Substitutions in a nanobody against an Aha1-like domain

The surface this binder covers is a stretch of beta strands with their neighboring loops and helix edges, where small and hydrophobic residues lie among lysines and acidic side chains. It belongs to the Activator of Hsp90 ATPase homologue 1/2-like C-terminal domain-containing protein of a Flavobacteriales bacterium. The binder is a 117-residue nanobody that meets the target with all three CDR loops and part of its framework. Every structure and outcome here is a prediction, with no measured affinity behind it.

Target sequence: MASIDHMYHIDAPIEKIYKAITSIEGLKDWWTKGAAGKSEVGGKITFSFADEAMCVMNVHSKENNKSLSWICVDGPEDWIGTELSFELTPISGKIRVSFTHAGWKEQNDFFANCNFSWGKYLQSLRLLCETGKGAPYSD

Starting nanobody: QVQLQESGGGLVQPGGSLRLSCAASGSISSINQVGWYRQAPGKQREPVAISYSDGDTAYAEPVKGRFTISRDNAQNKVYLQMNSLKPEDTAVYYCWLWDSRTKKLSWGQGTQVTVSS

Computed backbone of the complex, before any changes:
């Protein structure tokens, strides 16, 4: 099993970052406007990308201002059963963000493409939190 | 590929109701996600309501408590009951489904809903 891992820092209050990753309105502002669902633990969130793609996440766990994880239950074949997680750690006036997309069966071209795309959208999250304006998926 | 056709749109006063219907050309019983999206003038298409095959549903925050999605798998239809309509609900409404087996999205042609006094 392989994982996609990203670590970076965001210069914003931890509460703002946590709200951006745990609320439907936050997810719409950095990842895709096609986000809809129930963000409580055990809820489902659907993420749609116009005509191109869709995935459904079960909200697996949350710890206030610390962590979030989702399990993918529908979407691209390689994503089904994978776990996506964020860990937030205060460091010297900034917040360390660790993102993991774990449980890939193989590191194929799709894995490589998703690794690049996650970098793009994690930067969108940084822009949202630091400036108020993200760059979510758009047609 | 499944073809989708919406109906039931129109002009309605604020506070009114409409029922949108979506007819599918093939079976929707195996389709995990069917739903309604809308596109207001100058905005991106956004989800309104989703029905999952296990009976669970999800709604966009502005429509919760006012809109109800349902599906009739025997008739291959999806419905959107829209109550307490507001001018902000004015949009083209699209029926939509995701076929997880083929990885294909299908969209209808859209039906206009206009809420105006």
């Amino acid at each position: 099993m392989a994982s996609i891992d990203h670590m970076y820092h965001i210069d914003a209050p931890i509460e703002k970052i946590y709200k951006a990753i745990t609320s439907i309105e936050g997810l719409k502002d950095w990842w895709t406007k096609g986000a809809a669902g129930k963000s409580e633990v055990g809820g489902k969130i659907t993420f749609s990308f116009a005509d191109e793609a869709m995935c459904v996440m079960n909200v697996h766990s949350k710890e206030n201002n610390k962590s979030l994880s989702w399990i993918c239950v529908d979407g691209p074949e390689d994503w089904i059963g994978t776990e996506l997680s964020f860990e937030l750690t205060p460091i010297s006036g900034k917040i360390r963000v660790s993102f993991t997309h774990a449980g890939w069966k193989e590191q194929n071209d799709f894995f490589a493409n998703c690794n690049f795309s996650w970098g793009k959208y994690l930067q969108s999250l940084r822009l949202l939190c630091e400036t108020g304006k993200g760059a979510p998926y758009s047609d | 590929q499944v073809q989708l056709q919406e109906s039931g749109g129109g002009l309605v006063q604020p506070g009114g109701s409409l029922r949108l219907s979506c007819a599918a050309s093939g079976s929707i019983s195996s389709i995990n996600q069917v739903g309604w999206y809308r596109q207001a003038p100058g905005k991106q298409r956004e989800p309104v309501a989703i029905s999952y095959s296990d009976g669970d549903t999800a709604y966009a925050e502005p429509v919760k408590g006012r809109f109800t999605i349902s599906r009739d798998n025997a008739q291959n239809k999806v419905y959107l009951q829209m109550n307490s309509l507001k001018p902000e609900d004015t949009a083209v409404y699209y029926c939509w489904l995701w076929d997880s087996r083929t990885k294909k999205l299908s969209w209808g042609q859209g039906t206009q809903v206009t809420v105006s006094s």

Residues are numbered sequentially along each chain, not by an antibody scheme. Each mutant carries one substitution in the nanobody and is compared with the running best, which at first is the starting design.

1. K103I, in CDR3, is computed to be unfavorable. The binder's K103 makes a hydrogen bond to the backbone of target G75, whereas the isoleucine mutant cannot be placed on the target with confidence. Isoleucine is shorter and has no side-chain donor, so the likely lesson is that this spot wants a polar group on a long arm. K103 stays.

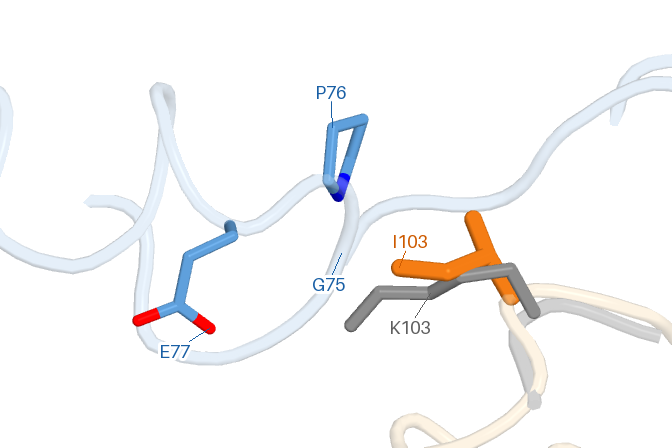
K103I beside target G75, P76 and E77, with the old side chain in gray, the new one in orange and target residues in blue. The close-ups each come from a single predicted structure, whose polar contacts are dashed; the text follows the consensus of the predictions, so the two can differ.

2. A58V, in CDR2, is computed to be neutral. Alanine rests against target G37. Valine keeps that contact and also reaches target K38, while the binder's Q33 loses its packing on target V56. There seems to be room for two more methyl groups but no net reward for them, and the running best keeps alanine.

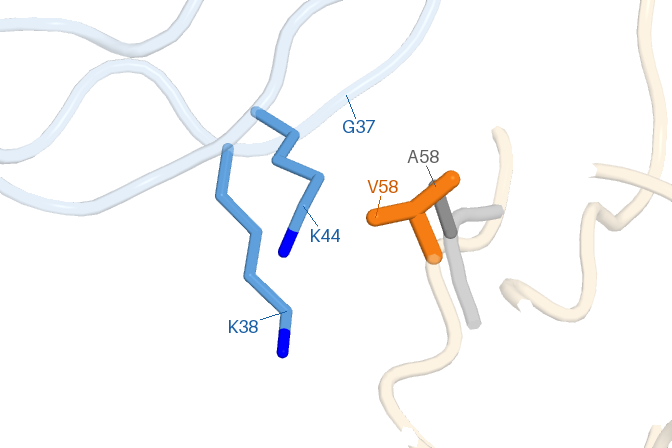
A58V with target G37, K38 and K44.

3. Y52S is predicted to destabilize the complex. This CDR2 tyrosine does two jobs, lying against target K44 and hydrogen bonding to target T46. With serine, no reliable binding arrangement emerges. Serine also has a hydroxyl, but it probably cannot reach as far, and it offers no ring for the lysine's hydrocarbon stem to lie on. Tyrosine is retained.

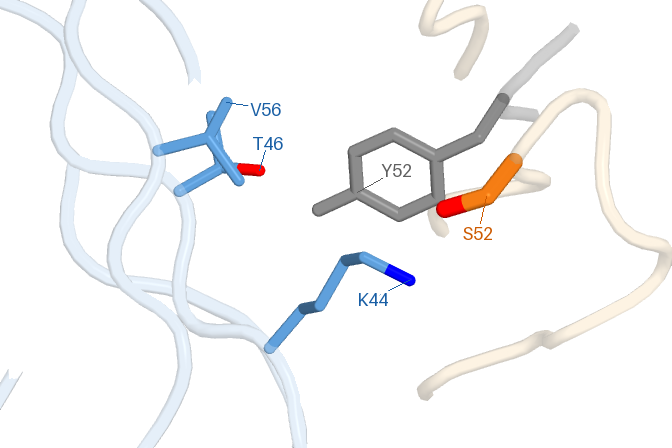
Y52S with target K44, T46 and V56.

4. L105N, in CDR3, is computed to be unfavorable. Leucine packs against target D51, and the asparagine mutant's position on the target is uncertain. A polar amide might look like a natural neighbor for an aspartate, but the result suggests that nonpolar packing is what this position supplies. The substitution is dropped.

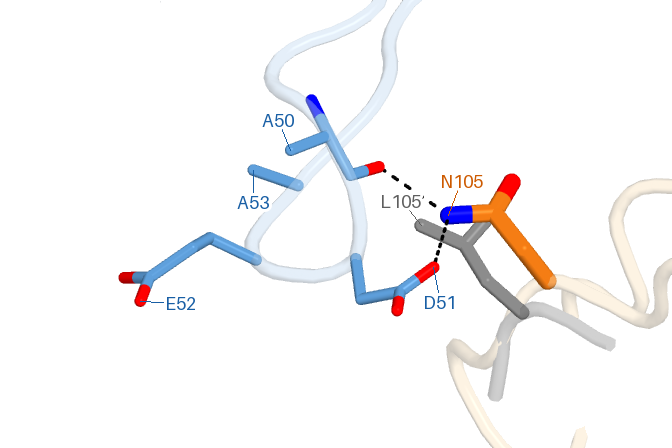
L105N beside target A50, D51, E52 and A53.

5. N32D, in CDR1, is predicted to stabilize the complex. Asparagine hydrogen bonds to target D74, while aspartate holds no persistent contact with the target. The gains appear at other binder residues: K103 forms a salt bridge with D74, W98 packs against D74, and Y37 packs against target S48, although Q33 slips off target V56. Putting one acid near another would normally be a cost, so the benefit is probably indirect, perhaps because D74 is freed to engage CDR3. N32D joins the running best.

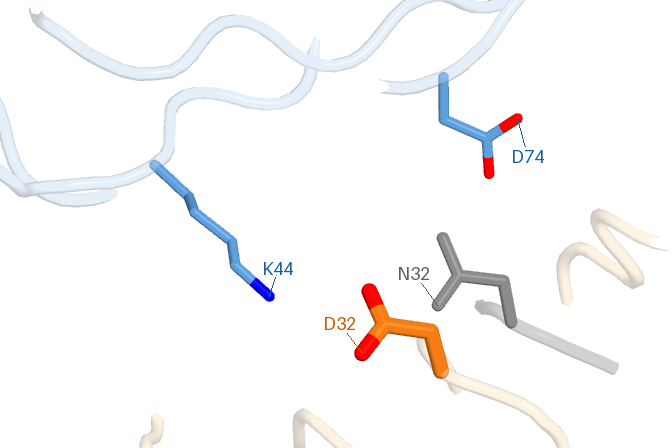
N32D with target K44 and D74.

6. W98I is computed to be strongly unfavorable. In the running best, this CDR3 tryptophan lies on target M54 and D74 and also hydrogen bonds to D74. The isoleucine mutant yields no trustworthy model of the complex. Hydrophobicity alone appears insufficient, since isoleucine lacks both the broad indole face and its NH donor. W98 stays.

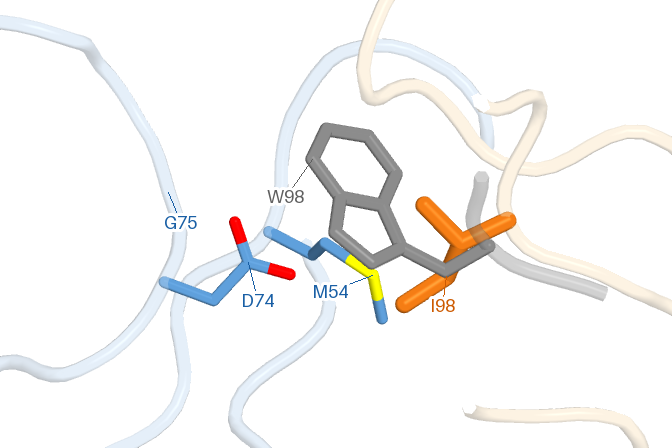
W98I with target M54, D74 and G75.

7. S100R, also in CDR3, is predicted to destabilize the complex. Serine only grazes target D74, and arginine forms a salt bridge with it. However, two other salt bridges disappear, one from binder K103 to D74 and one from binder E46 to target K28. Arginine may simply displace K103 from a shared partner, a reminder to weigh a new contact against those it costs. Serine is kept.

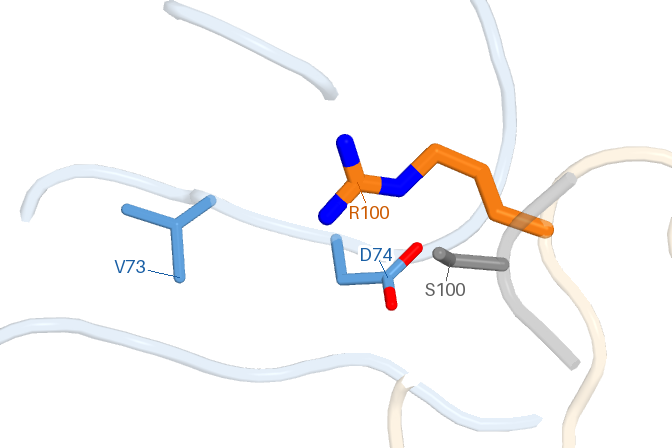
S100R beside target V73 and D74.

8. With A58T, the complex is predicted to be about as stable as before. Threonine sits against target G37 just as alanine does, and its hydroxyl gains no partner on the target. Together with valine in mutant 2, this suggests that the CDR2 position accepts small side chains, polar or not. Alanine remains.

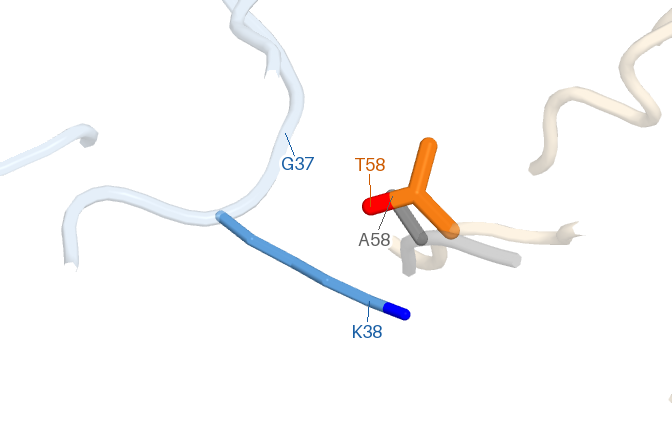
A58T with target G37 and K38.

9. D54W, in CDR2, is predicted to destabilize the complex severely. The aspartate forms a salt bridge with target K44 in the starting design, though in the current running best it only brushes that lysine. With tryptophan, the model finds no dependable way to seat the binder. So light a contact hardly explains so large a loss; the missing negative charge and the added bulk may both contribute. D54 stays.

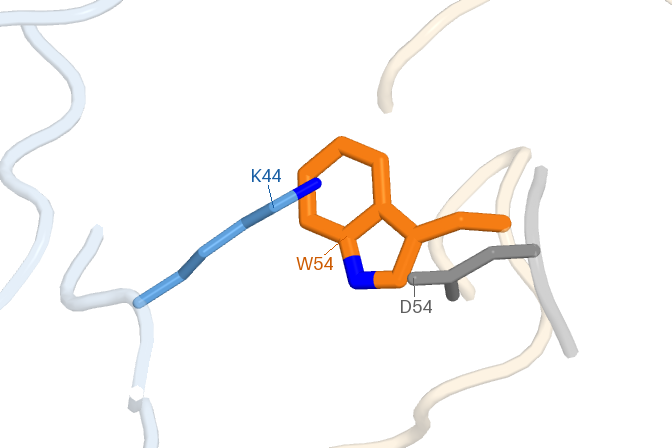
D54W near target K44, with the mutant laid onto the earlier design's pose.

10. Q33V, in CDR1, is computed to be strongly favorable. Glutamine hydrogen bonds to target T46. Valine gives up that bond and makes only light contact with target T46, M54 and V56, while binder Y37 loses its packing on target S48. These contacts do not account for the size of the gain. One plausible reading is that a compact nonpolar side chain suits this largely hydrophobic patch better than a flexible amide that must shed water to bind. The running best now carries N32D+Q33V.

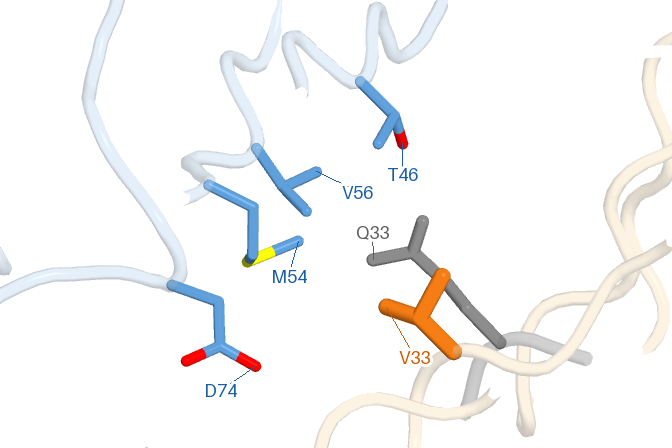
Q33V with target T46, M54, V56 and D74.

11. W98K is predicted to destabilize the complex greatly. The CDR3 tryptophan now covers target M54, D74 and G75 and keeps its hydrogen bond to D74. With lysine, the binder has no well-defined placement. Lysine could in principle pair with the aspartate, but a thin, charged chain is a poor cover for methionine. Like isoleucine in mutant 6, it points to a need for the flat ring and its donor together, and tryptophan is retained.

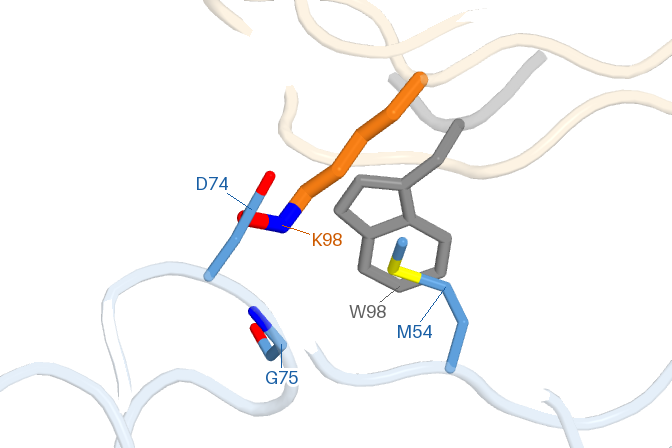
W98K beside target M54, D74 and G75.

12. S100R, this time on the N32D+Q33V background, is computed to be strongly unfavorable. Serine again has only marginal contact with target D74. Arginine packs against D74, forms a salt bridge with it and hydrogen bonds to the backbone of target V73, and binder W107 gains packing on target D51. The contacts all look like gains and do not explain the outcome. Competition with K103 cannot be assumed here, so the safe inference from both backgrounds is only that arginine suits this CDR3 position poorly. S100 stays.

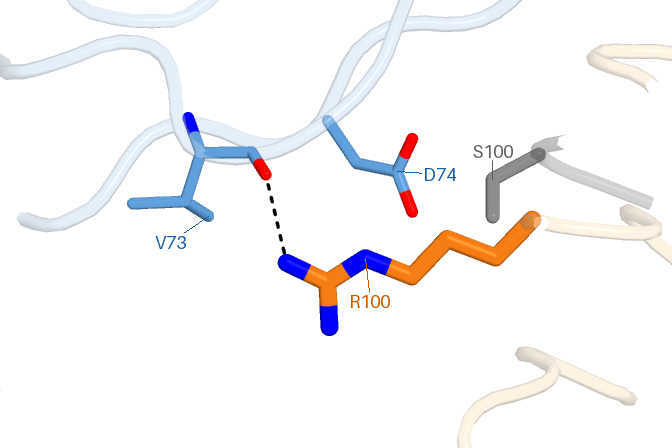
S100R on the N32D+Q33V background, with target V73 and D74.

13. L105V is computed to make little difference. In the running best, the CDR3 leucine packs on target D51 and M54. The shorter valine only skims target A50 and D51. Elsewhere, binder Y52 gains packing on target V56, and binder R45 loses a salt bridge with D51. Unlike asparagine, valine keeps the position nonpolar, which may be why it is tolerated. The running best is unchanged.

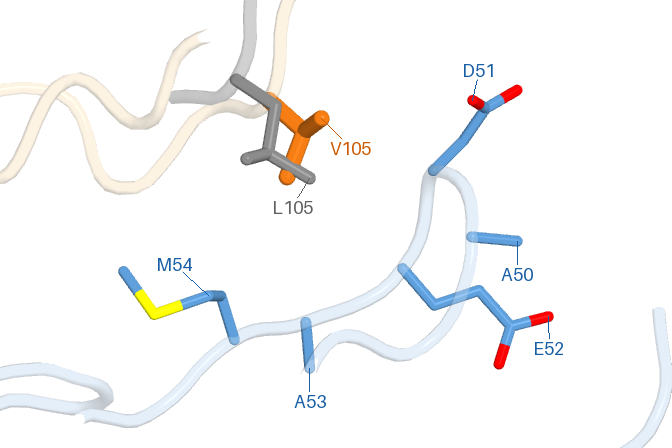
L105V with target A50, D51, E52, A53 and M54.

14. For D54R, the computed effect is strongly unfavorable. The CDR2 aspartate forms a salt bridge with target K44 in the running best. Arginine makes no lasting target contact, and the nearby binder D56 loses its salt bridge with target K38. Reversing the charge next to two lysines probably turns attraction into repulsion. Both arginine and tryptophan remove the acid and add bulk, so the two effects cannot be separated. Aspartate is kept.

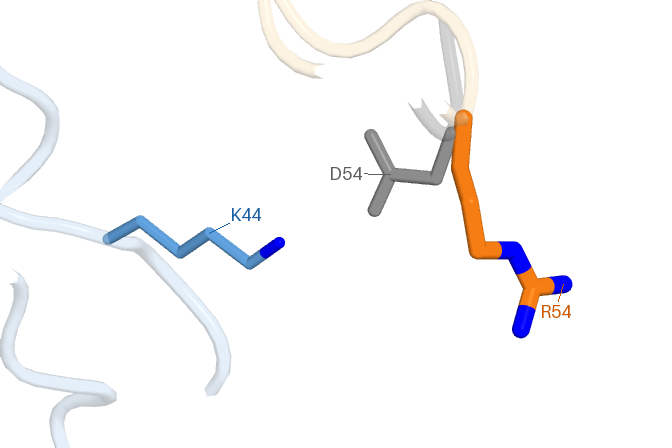
D54R near target K44.

15. L105I is predicted to stabilize the complex. Leucine packs on target D51 and M54, whereas isoleucine packs on D51 and A53. The salt bridge from binder R45 to D51 is lost, as it is with valine, so that loss does not distinguish the two. Isoleucine shares valine's branching near the backbone but has one more carbon, which may let it settle against this turn of the target where valine falls short and asparagine is too polar. L105I is carried forward.

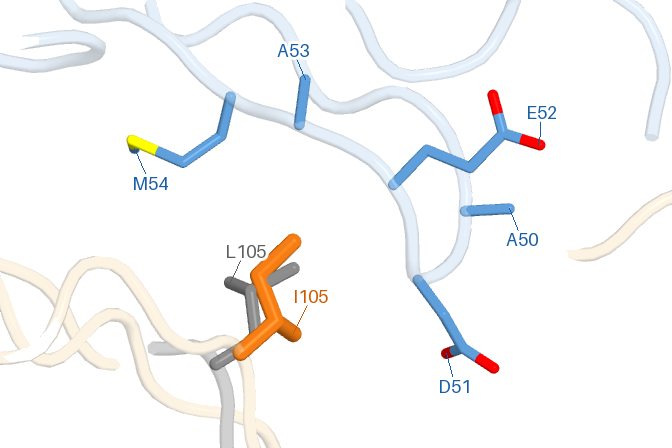
L105I with target A50, D51, E52, A53 and M54.

The best design overall is N32D+Q33V+L105I. It is computed to be far more favorable than the starting nanobody, and its interface is modelled with confidence.

Final nanobody: QVQLQESGGGLVQPGGSLRLSCAASGSISSIDVVGWYRQAPGKQREPVAISYSDGDTAYAEPVKGRFTISRDNAQNKVYLQMNSLKPEDTAVYYCWLWDSRTKKISWGQGTQVTVSS

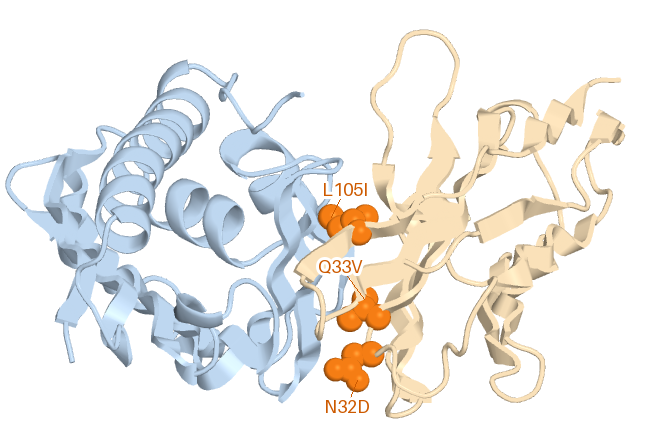
The whole final complex, with the target in pale blue, the binder in pale orange and the side chains that differ from the start as orange spheres.

The predictions favor a binder with a nonpolar center over target M54, covered by V33, W96 and W98. Tryptophan at 98 also spans target D74 and G75 and hydrogen bonds to D74. Position 33 does much better with valine than with glutamine, and position 105 needs an aliphatic side chain, with isoleucine the best of those tried against target D51 and A53. In CDR2, the models favor tyrosine at 52 for target K44 and T46, and acids facing the target's lysines, with D54 paired to K44 and D56 to K38. Position 58 can be any of the small residues tested.

Around the edge, the predictions favor lysine at binder position 103, which reaches the backbone of target G75 and, in the final model, forms a salt bridge with E77. Aspartate is preferred to asparagine at 32, despite lying close to the like charge of target D74. Binder framework residues Y37, E46, P47 and W107 add contacts with target S48, K28, G34 and D51 respectively, though none is tested by substitution. The changes to avoid, by these predictions, are losing the rings at 52 or 98, replacing the acid at 54 with a bulky or basic residue, making 103 nonpolar or 105 polar, and adding arginine at 100, however attractive its salt bridge looks.